# Reading a minibinder's interface with Rpo6

A phenylalanine juts from a helix of the target, offering a broad aromatic ring for a binder to surround. The target is Rpo6, a subunit of the archaeal DNA-directed RNA polymerase, and its partner here is a minibinder of 69 residues. All structures and outcomes below come from predicting and scoring the interface, and none is confirmed by experiment.

Target sequence: MIGPPKLTRFERARIVGARALQIAMGAPILVEPPKAPANPIDIALQELESGILPITIRRTLPDETYQDIPLKWLFKS

Starting binder: GEFYLSEKEAEKILAEAPPFKSLEEVDAYMREKLGVSDKVEIPMDPKFSPAEIYLYLKLMVKAALLMNQ

That ring is target Phe10, and binder residues including Phe3, Leu34, Val36 and Val40 gather around it. The binder's third helix lies along the target from Arg9 to Met25, while its short strand pairs with the backbone of target Arg58 and Thr60. Each trial edits the best binder so far, the incumbent, and its edits carry forward only if the variant comes out ahead.

## 1. Glu41Lys

What happens when Glu41Lys reverses a charge on the binder's strand? The variant scores about level with the incumbent. Lysine keeps the backbone hydrogen bond to target Arg58, though it no longer rests against that residue, and binder Lys39 loses its packing with target Thr60. Strand pairing uses main-chain atoms, which may explain the tolerance.

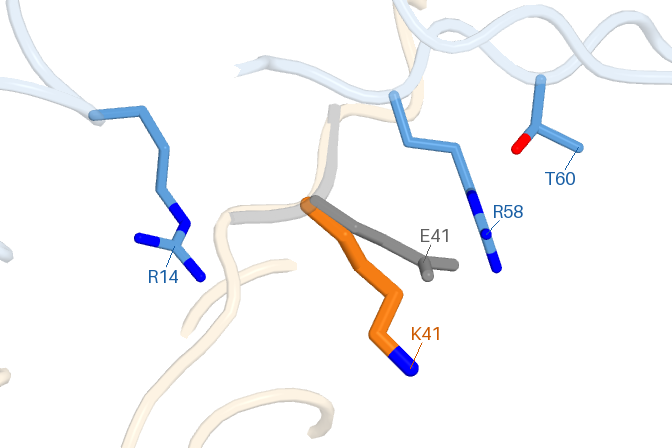
Glu41Lys near target Arg14, Arg58 and Thr60, with the old side chain in gray, the new one in orange and target residues in blue. Throughout, dashed lines are the polar contacts of just the one model drawn; the text goes by what most predictions agree on, which may be fewer bonds.

## 2. Tyr56Trp and Ala63Ile

How does the third helix fare with two larger side chains, Tyr56Trp and Ala63Ile? Predicted binding is far weaker. In the incumbent, Tyr56 hydrogen-bonds to target Arg14, and Ala63 sits against target Ala13 and Val16. The variant cannot be placed reliably, so crowding is only a guess, and this trial cannot divide the blame.

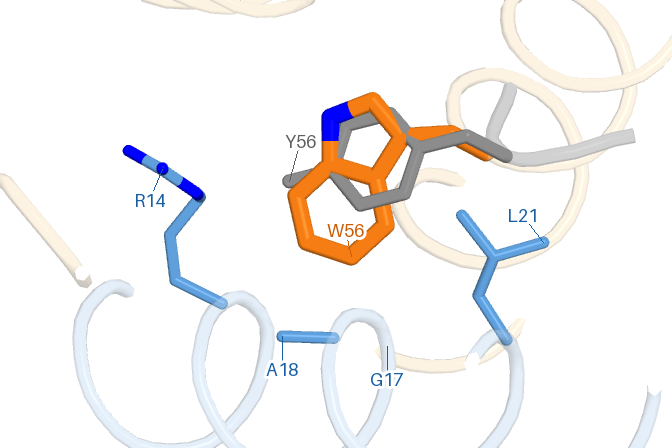
Tyr56Trp with target Arg14, Gly17, Ala18 and Leu21.

## 3. Asn68Gln

Does it matter if Asn68Gln lengthens an amide near the end of the third helix? The score is essentially unchanged. Asparagine has no steady partner, whereas glutamine reaches target Arg9. Binder Met67 meanwhile trades its packing against Arg9 for target Leu45, so the changes may cancel.

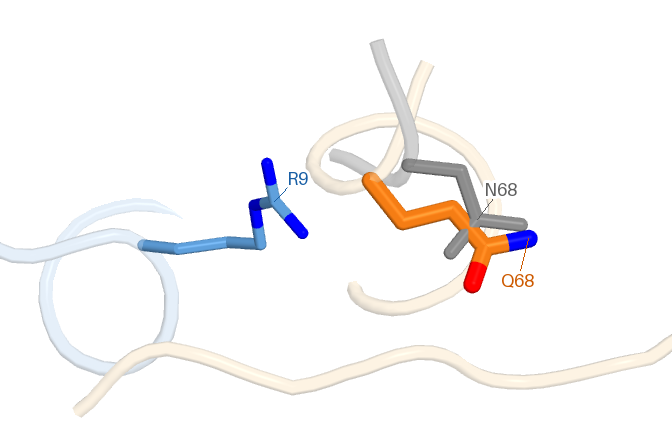
Asn68Gln beside target Arg9.

## 4. Phe3Tyr and Ala63Asp

What follows from adding polarity through Phe3Tyr and Ala63Asp? The pair scores far below the incumbent. Binder Phe3 originally lies against target Arg9 and Phe10, and Ala63 faces target Ala13 and Val16, but the variant has no dependable placement. Burying a carboxylate against that nonpolar patch is plausibly costly, although the new hydroxyl could also contribute.

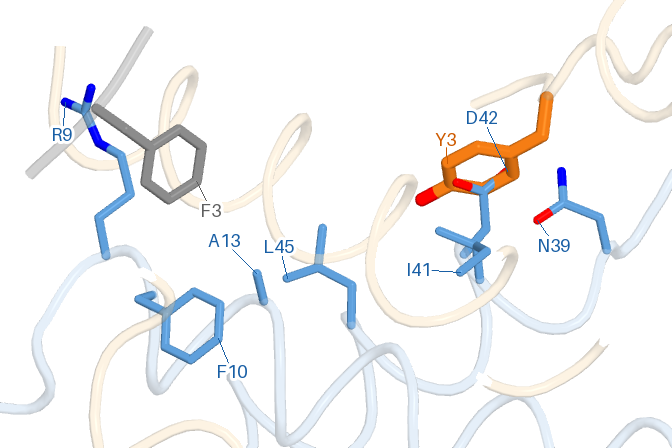
Phe3Tyr, with the variant laid onto the earlier design's pose, near target residues including Arg9, Phe10 and Ala13.

## 5. Glu52Gln

And if Glu52Gln removes a charge from the third helix? Predicted binding stays about the same. Both side chains lean on target Met25, suggesting that this contact depends more on their similar shape than on charge.

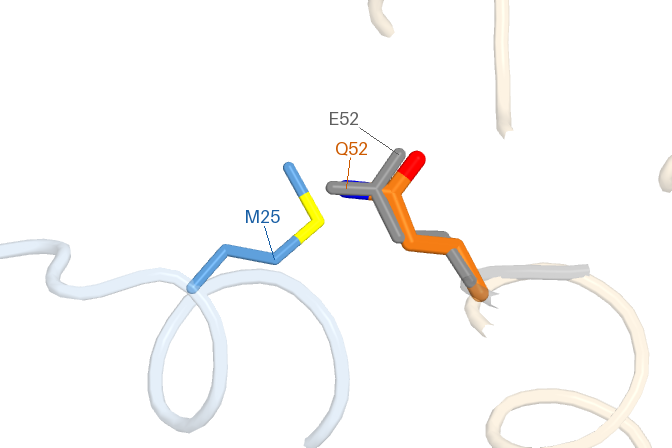
Glu52Gln beside target Met25.

## 6. Met67Tyr

What does an aromatic ring do late in the third helix, with Met67Tyr? It comes out roughly even. Tyrosine preserves methionine's backbone hydrogen bond to target Arg9 and its contacts with Arg9, Arg12 and Ala13, then adds target Val16 and Leu45. Touching more of the target does not by itself improve a prediction.

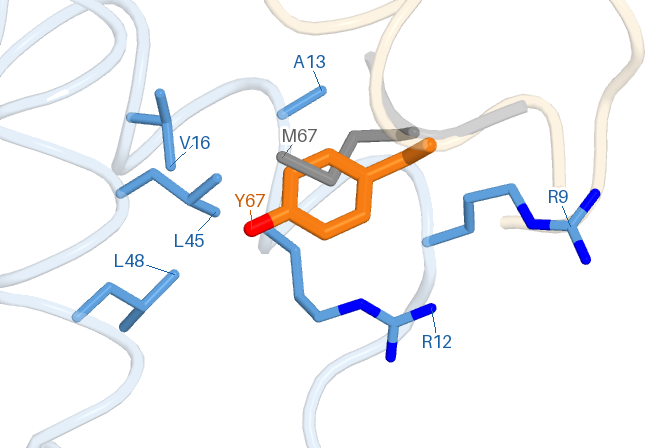
Met67Tyr among target Arg9, Arg12, Ala13, Val16, Leu45 and Leu48.

## 7. Val36Ile

How much does one extra carbon count in the loop edit Val36Ile? It makes no clear difference to the score. Isoleucine meets target Phe10 as valine does. Binder Asp38 loses its hydrogen bond to target Thr8 and its contact with Phe10, but also escapes the like charge of target Glu11, perhaps an even exchange.

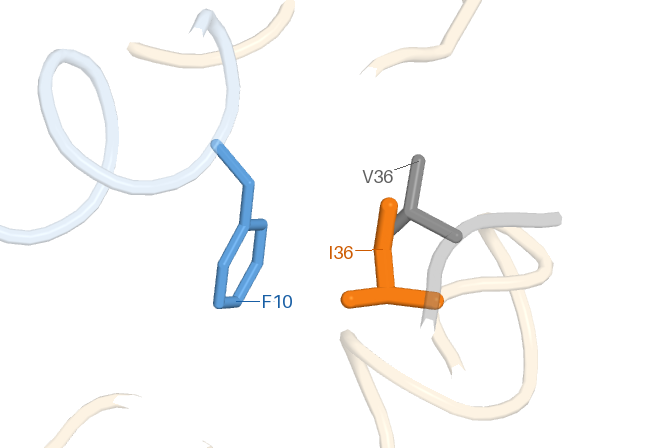
Val36Ile beside target Phe10.

## 8. Tyr56Trp

What does Tyr56Trp do on its own? It is inferior by the score. Tryptophan still touches target Arg14 and Leu21, but gives up tyrosine's hydrogen bond to Arg14 and its fit against target Gly17 and Ala18. The double ring may be too bulky to settle there. The drop is smaller than in trial 2, which suggests that Ala63Ile adds harm in that pair.

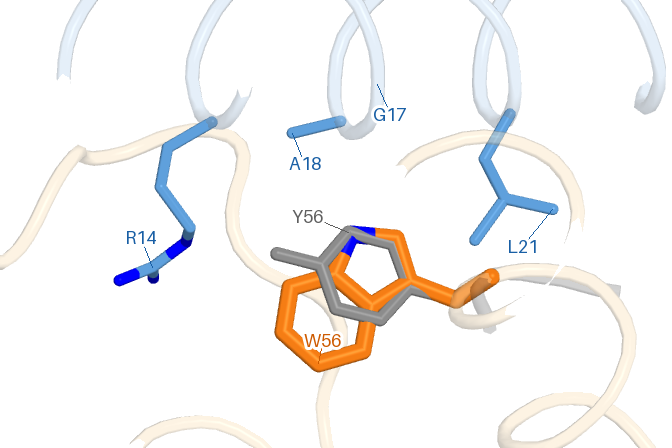
Tyr56Trp facing target Arg14, Gly17, Ala18 and Leu21.

## 9. Tyr56Leu

What about a smaller side chain, with Tyr56Leu? The variant is on a par with the incumbent. Leucine also lacks the hydrogen bond to target Arg14, yet stays against target Gly17 and Ala18, while binder Asp45 gains a salt bridge to Arg14. Fitting over those small residues may matter more than the hydroxyl, or the new bridge may compensate.

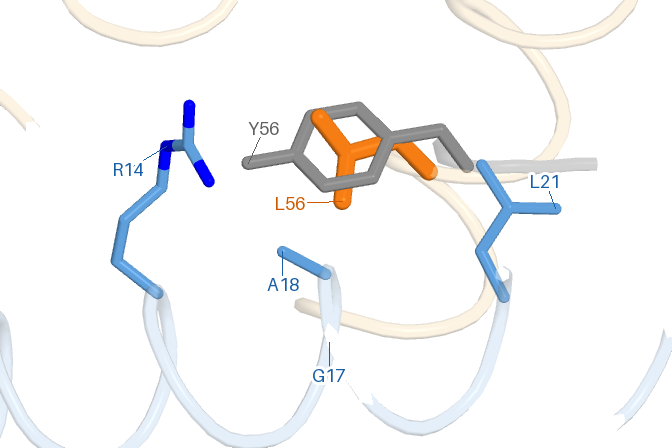
Tyr56Leu facing target Arg14, Gly17, Ala18 and Leu21.

## 10. Asn68Ala

Where does trimming an amide to a methyl, Asn68Ala, leave the design? It comes out ahead in the prediction and becomes the incumbent. Alanine only grazes target Arg9, where asparagine has no lasting contact, and binder Leu23 now meets target Leu21. These contacts explain little, but alanine's greater preference for helices may steady the binder.

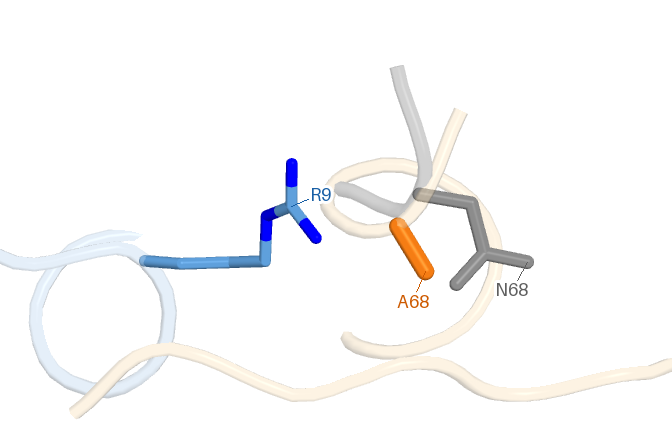
Asn68Ala beside target Arg9.

## 11. Ser37Lys

Does a positive charge in the loop, Ser37Lys, change anything? Predicted binding holds about steady. Neither serine nor lysine engages the target consistently, so the charge probably has little to act on.

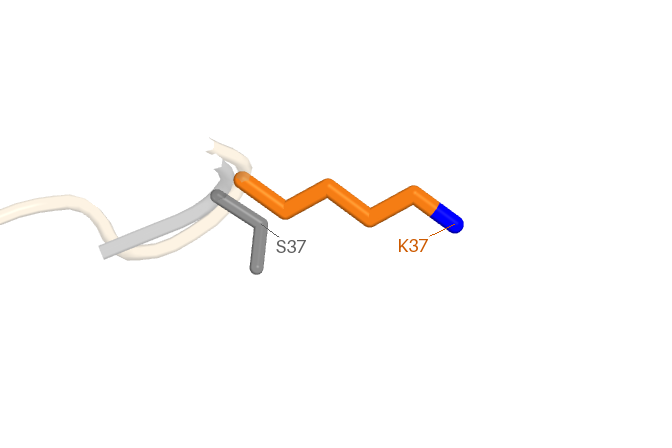
Ser37Lys, with no target residue near enough to be drawn.

## 12. Val36Tyr

How does that loop respond to a ring, with Val36Tyr? The edit is expected to hurt. Tyrosine retains valine's contact with target Phe10, but binder Asp38 loses its hydrogen bond to target Thr8, and binder Lys39 its packing with target Thr60. Each loss also occurs in a neutral trial, so neither is a sufficient explanation. The ring's bulk may strain the loop.

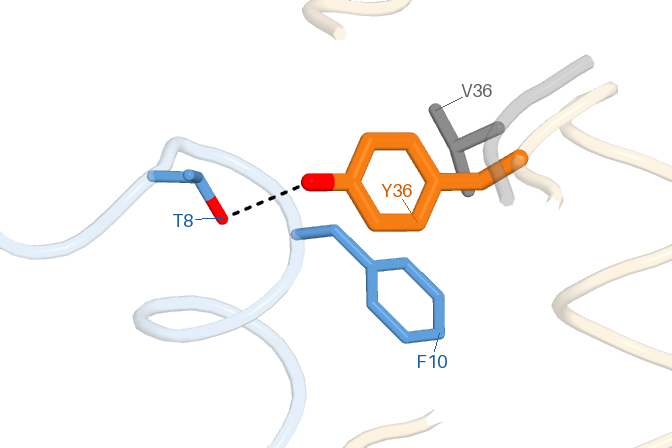
Val36Tyr near target Thr8 and Phe10.

## 13. Asp38Gln and Met60Leu

What comes of combining Asp38Gln in the loop with Met60Leu in the third helix? Predicted binding is stronger, and both edits enter the incumbent. Aspartate holds a negative charge near target Glu11, whereas glutamine hydrogen-bonds to Glu11 and keeps the bond to target Thr8. Leucine, like methionine, lies against target Arg14. Relief of repulsion is an attractive explanation, but neither edit is tested alone.

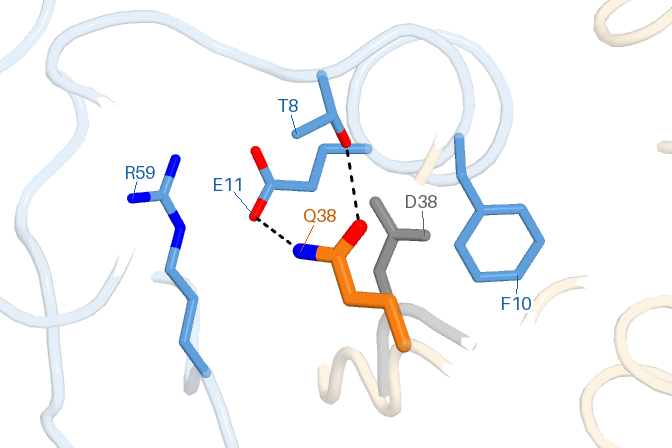
Asp38Gln with target Thr8, Phe10, Glu11 and Arg59.

## 14. Leu34Phe and Glu52Gly

What if Leu34Phe adds bulk to the second helix while Glu52Gly removes it from the third? The variant comes out behind in the prediction. Phenylalanine maintains the contact with target Phe10, but glycine leaves target Met25 and merely brushes Leu21. Binder Gln38 also loses its hydrogen bonds to target Thr8 and Glu11. Either crowding by the ring or a helix loosened by glycine could be responsible.

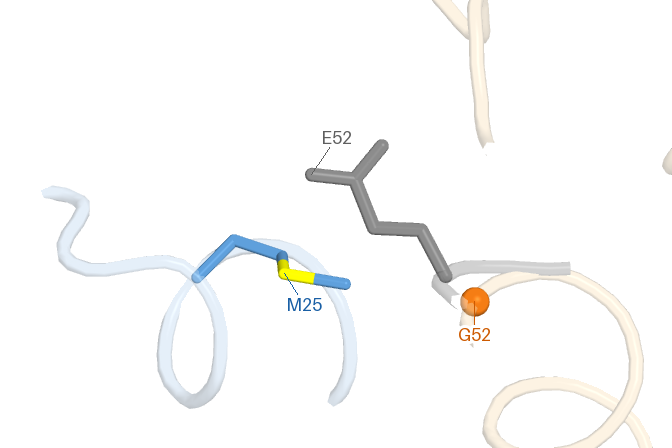
Glu52Gly near target Met25.

## 15. Gly1Ser

What is the effect of giving the first residue a side chain, through Gly1Ser? The variant is superior by the score and takes over as incumbent. Glycine's backbone hydrogen bond with target Phe10 gives way to a hydrogen bond from serine to target Arg9. A small polar residue may anchor this free end more favorably.

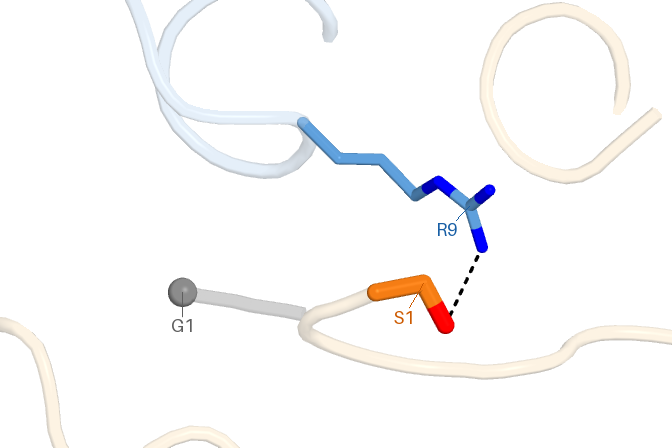
Gly1Ser beside target Arg9, with the old binder laid onto the new pose.

## 16. Ser1Lys and Ala63Met

How do two long side chains fare, with Ser1Lys and Ala63Met? They score far below the incumbent. Lysine forfeits serine's bond to target Arg9, while methionine keeps alanine's contacts with target Ala13 and Val16 and extends to Ile41. Binder Phe3 yields its hold on Arg9 to binder Tyr4, and binder Leu34 leaves target Phe10. The lost anchor, a wedging methionine or both may drive this rearrangement.

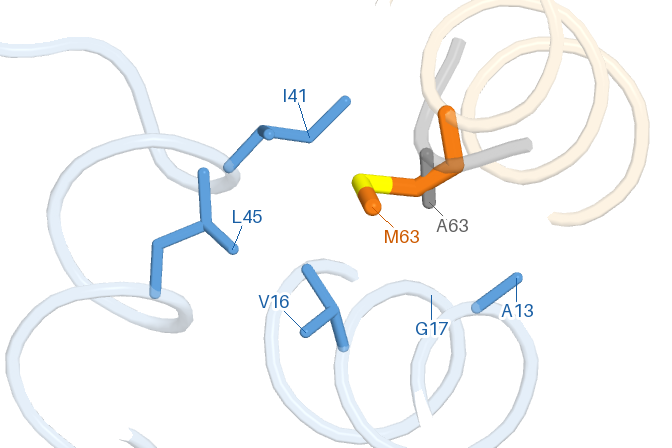
Ala63Met among target Ala13, Val16, Gly17, Ile41 and Leu45.

## 17. Met67Thr

What does a short, branched residue do in Met67Thr? Predicted binding is weaker. Threonine retains the backbone hydrogen bond to target Arg9 and the contacts with Arg12 and Ala13, but no longer nestles against Arg9. Since tyrosine is tolerated here, reach may matter, and threonine is also less at home in a helix.

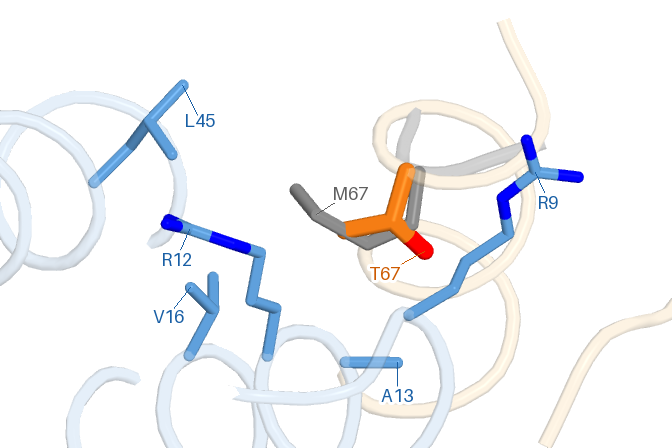
Met67Thr among target Arg9, Arg12, Ala13, Val16 and Leu45.

## 18. Gln38Glu and Ala68Leu

Where do Gln38Glu and Ala68Leu take the design? Together they are expected to hurt. Glutamate keeps the bond to target Thr8 but replaces the bond to target Glu11 with a meeting of like charges. Leucine presses more fully on target Arg9 than alanine does, while binder Met67 loses its grip there. Repulsion would agree with trial 13, though the effects cannot be separated.

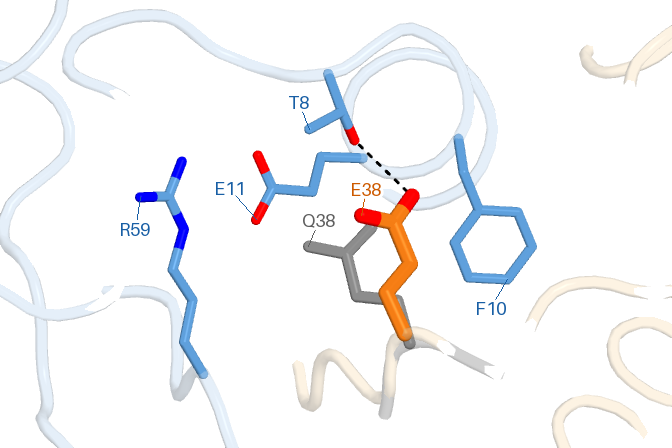
Gln38Glu with target Thr8, Phe10, Glu11 and Arg59.

## 19. Val40Arg and Glu52Met

What results from Val40Arg in the strand and Glu52Met in the third helix? The pair is inferior by the score. Arginine gains a salt bridge to target Glu11, but approaches the positive target Arg59 and loses valine's backbone hydrogen bond to target Arg14. Methionine touches target Met25 as glutamate does. The bridge may not repay those costs, though neither edit is isolated.

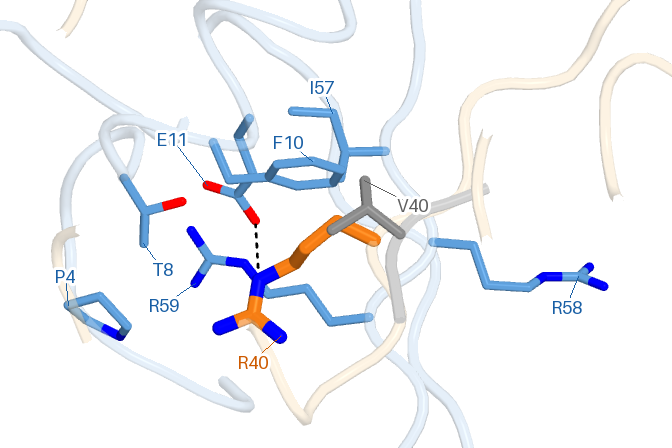
Val40Arg near target residues including Phe10, Glu11 and Arg59.

## What this target wants

The best design overall is the incumbent from trial 15, carrying Gly1Ser, Asp38Gln, Met60Leu and Asn68Ala. It scores far above the starting binder, and its interface is predicted with confidence.

Final binder: SEFYLSEKEAEKILAEAPPFKSLEEVDAYMREKLGVSQKVEIPMDPKFSPAEIYLYLKLLVKAALLMAQ

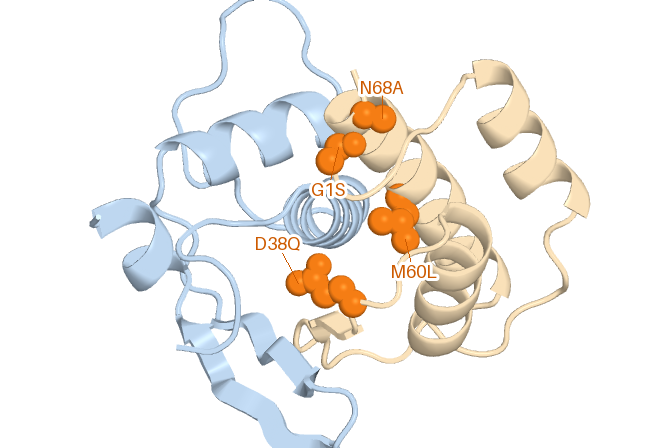
The whole final complex, with the target in pale blue, the binder in pale orange and side chains that differ from the start as orange spheres.

The predictions favor a largely nonpolar collar around target Phe10, supplied by binder Phe3, Leu34, Val36 and Val40. Binder Tyr56, Leu59, Leu60, Ala63 and Met67 cover the target helix, binder Asp27 forms a salt bridge with target Arg14, and binder Lys39 and Glu41 pair with the target strand through their backbones.

At the edges, the favored binder has a small hydrogen-bonding serine at position 1, alanine at 68, and a neutral amide at 38, the last supported only by paired edits. Position 56 accepts tyrosine or leucine, 36 valine or isoleucine, and 67 a long side chain such as methionine or tyrosine.

The predictions disfavor tryptophan at binder position 56, tyrosine at 36 and threonine at 67. With less certainty, paired edits argue against negative charge at 38, arginine at 40 and glycine at 52. Every variant that replaces Ala63 falls far behind, always with a second edit present, so a small nonpolar side chain is the best-supported choice opposite target Ala13 and Val16.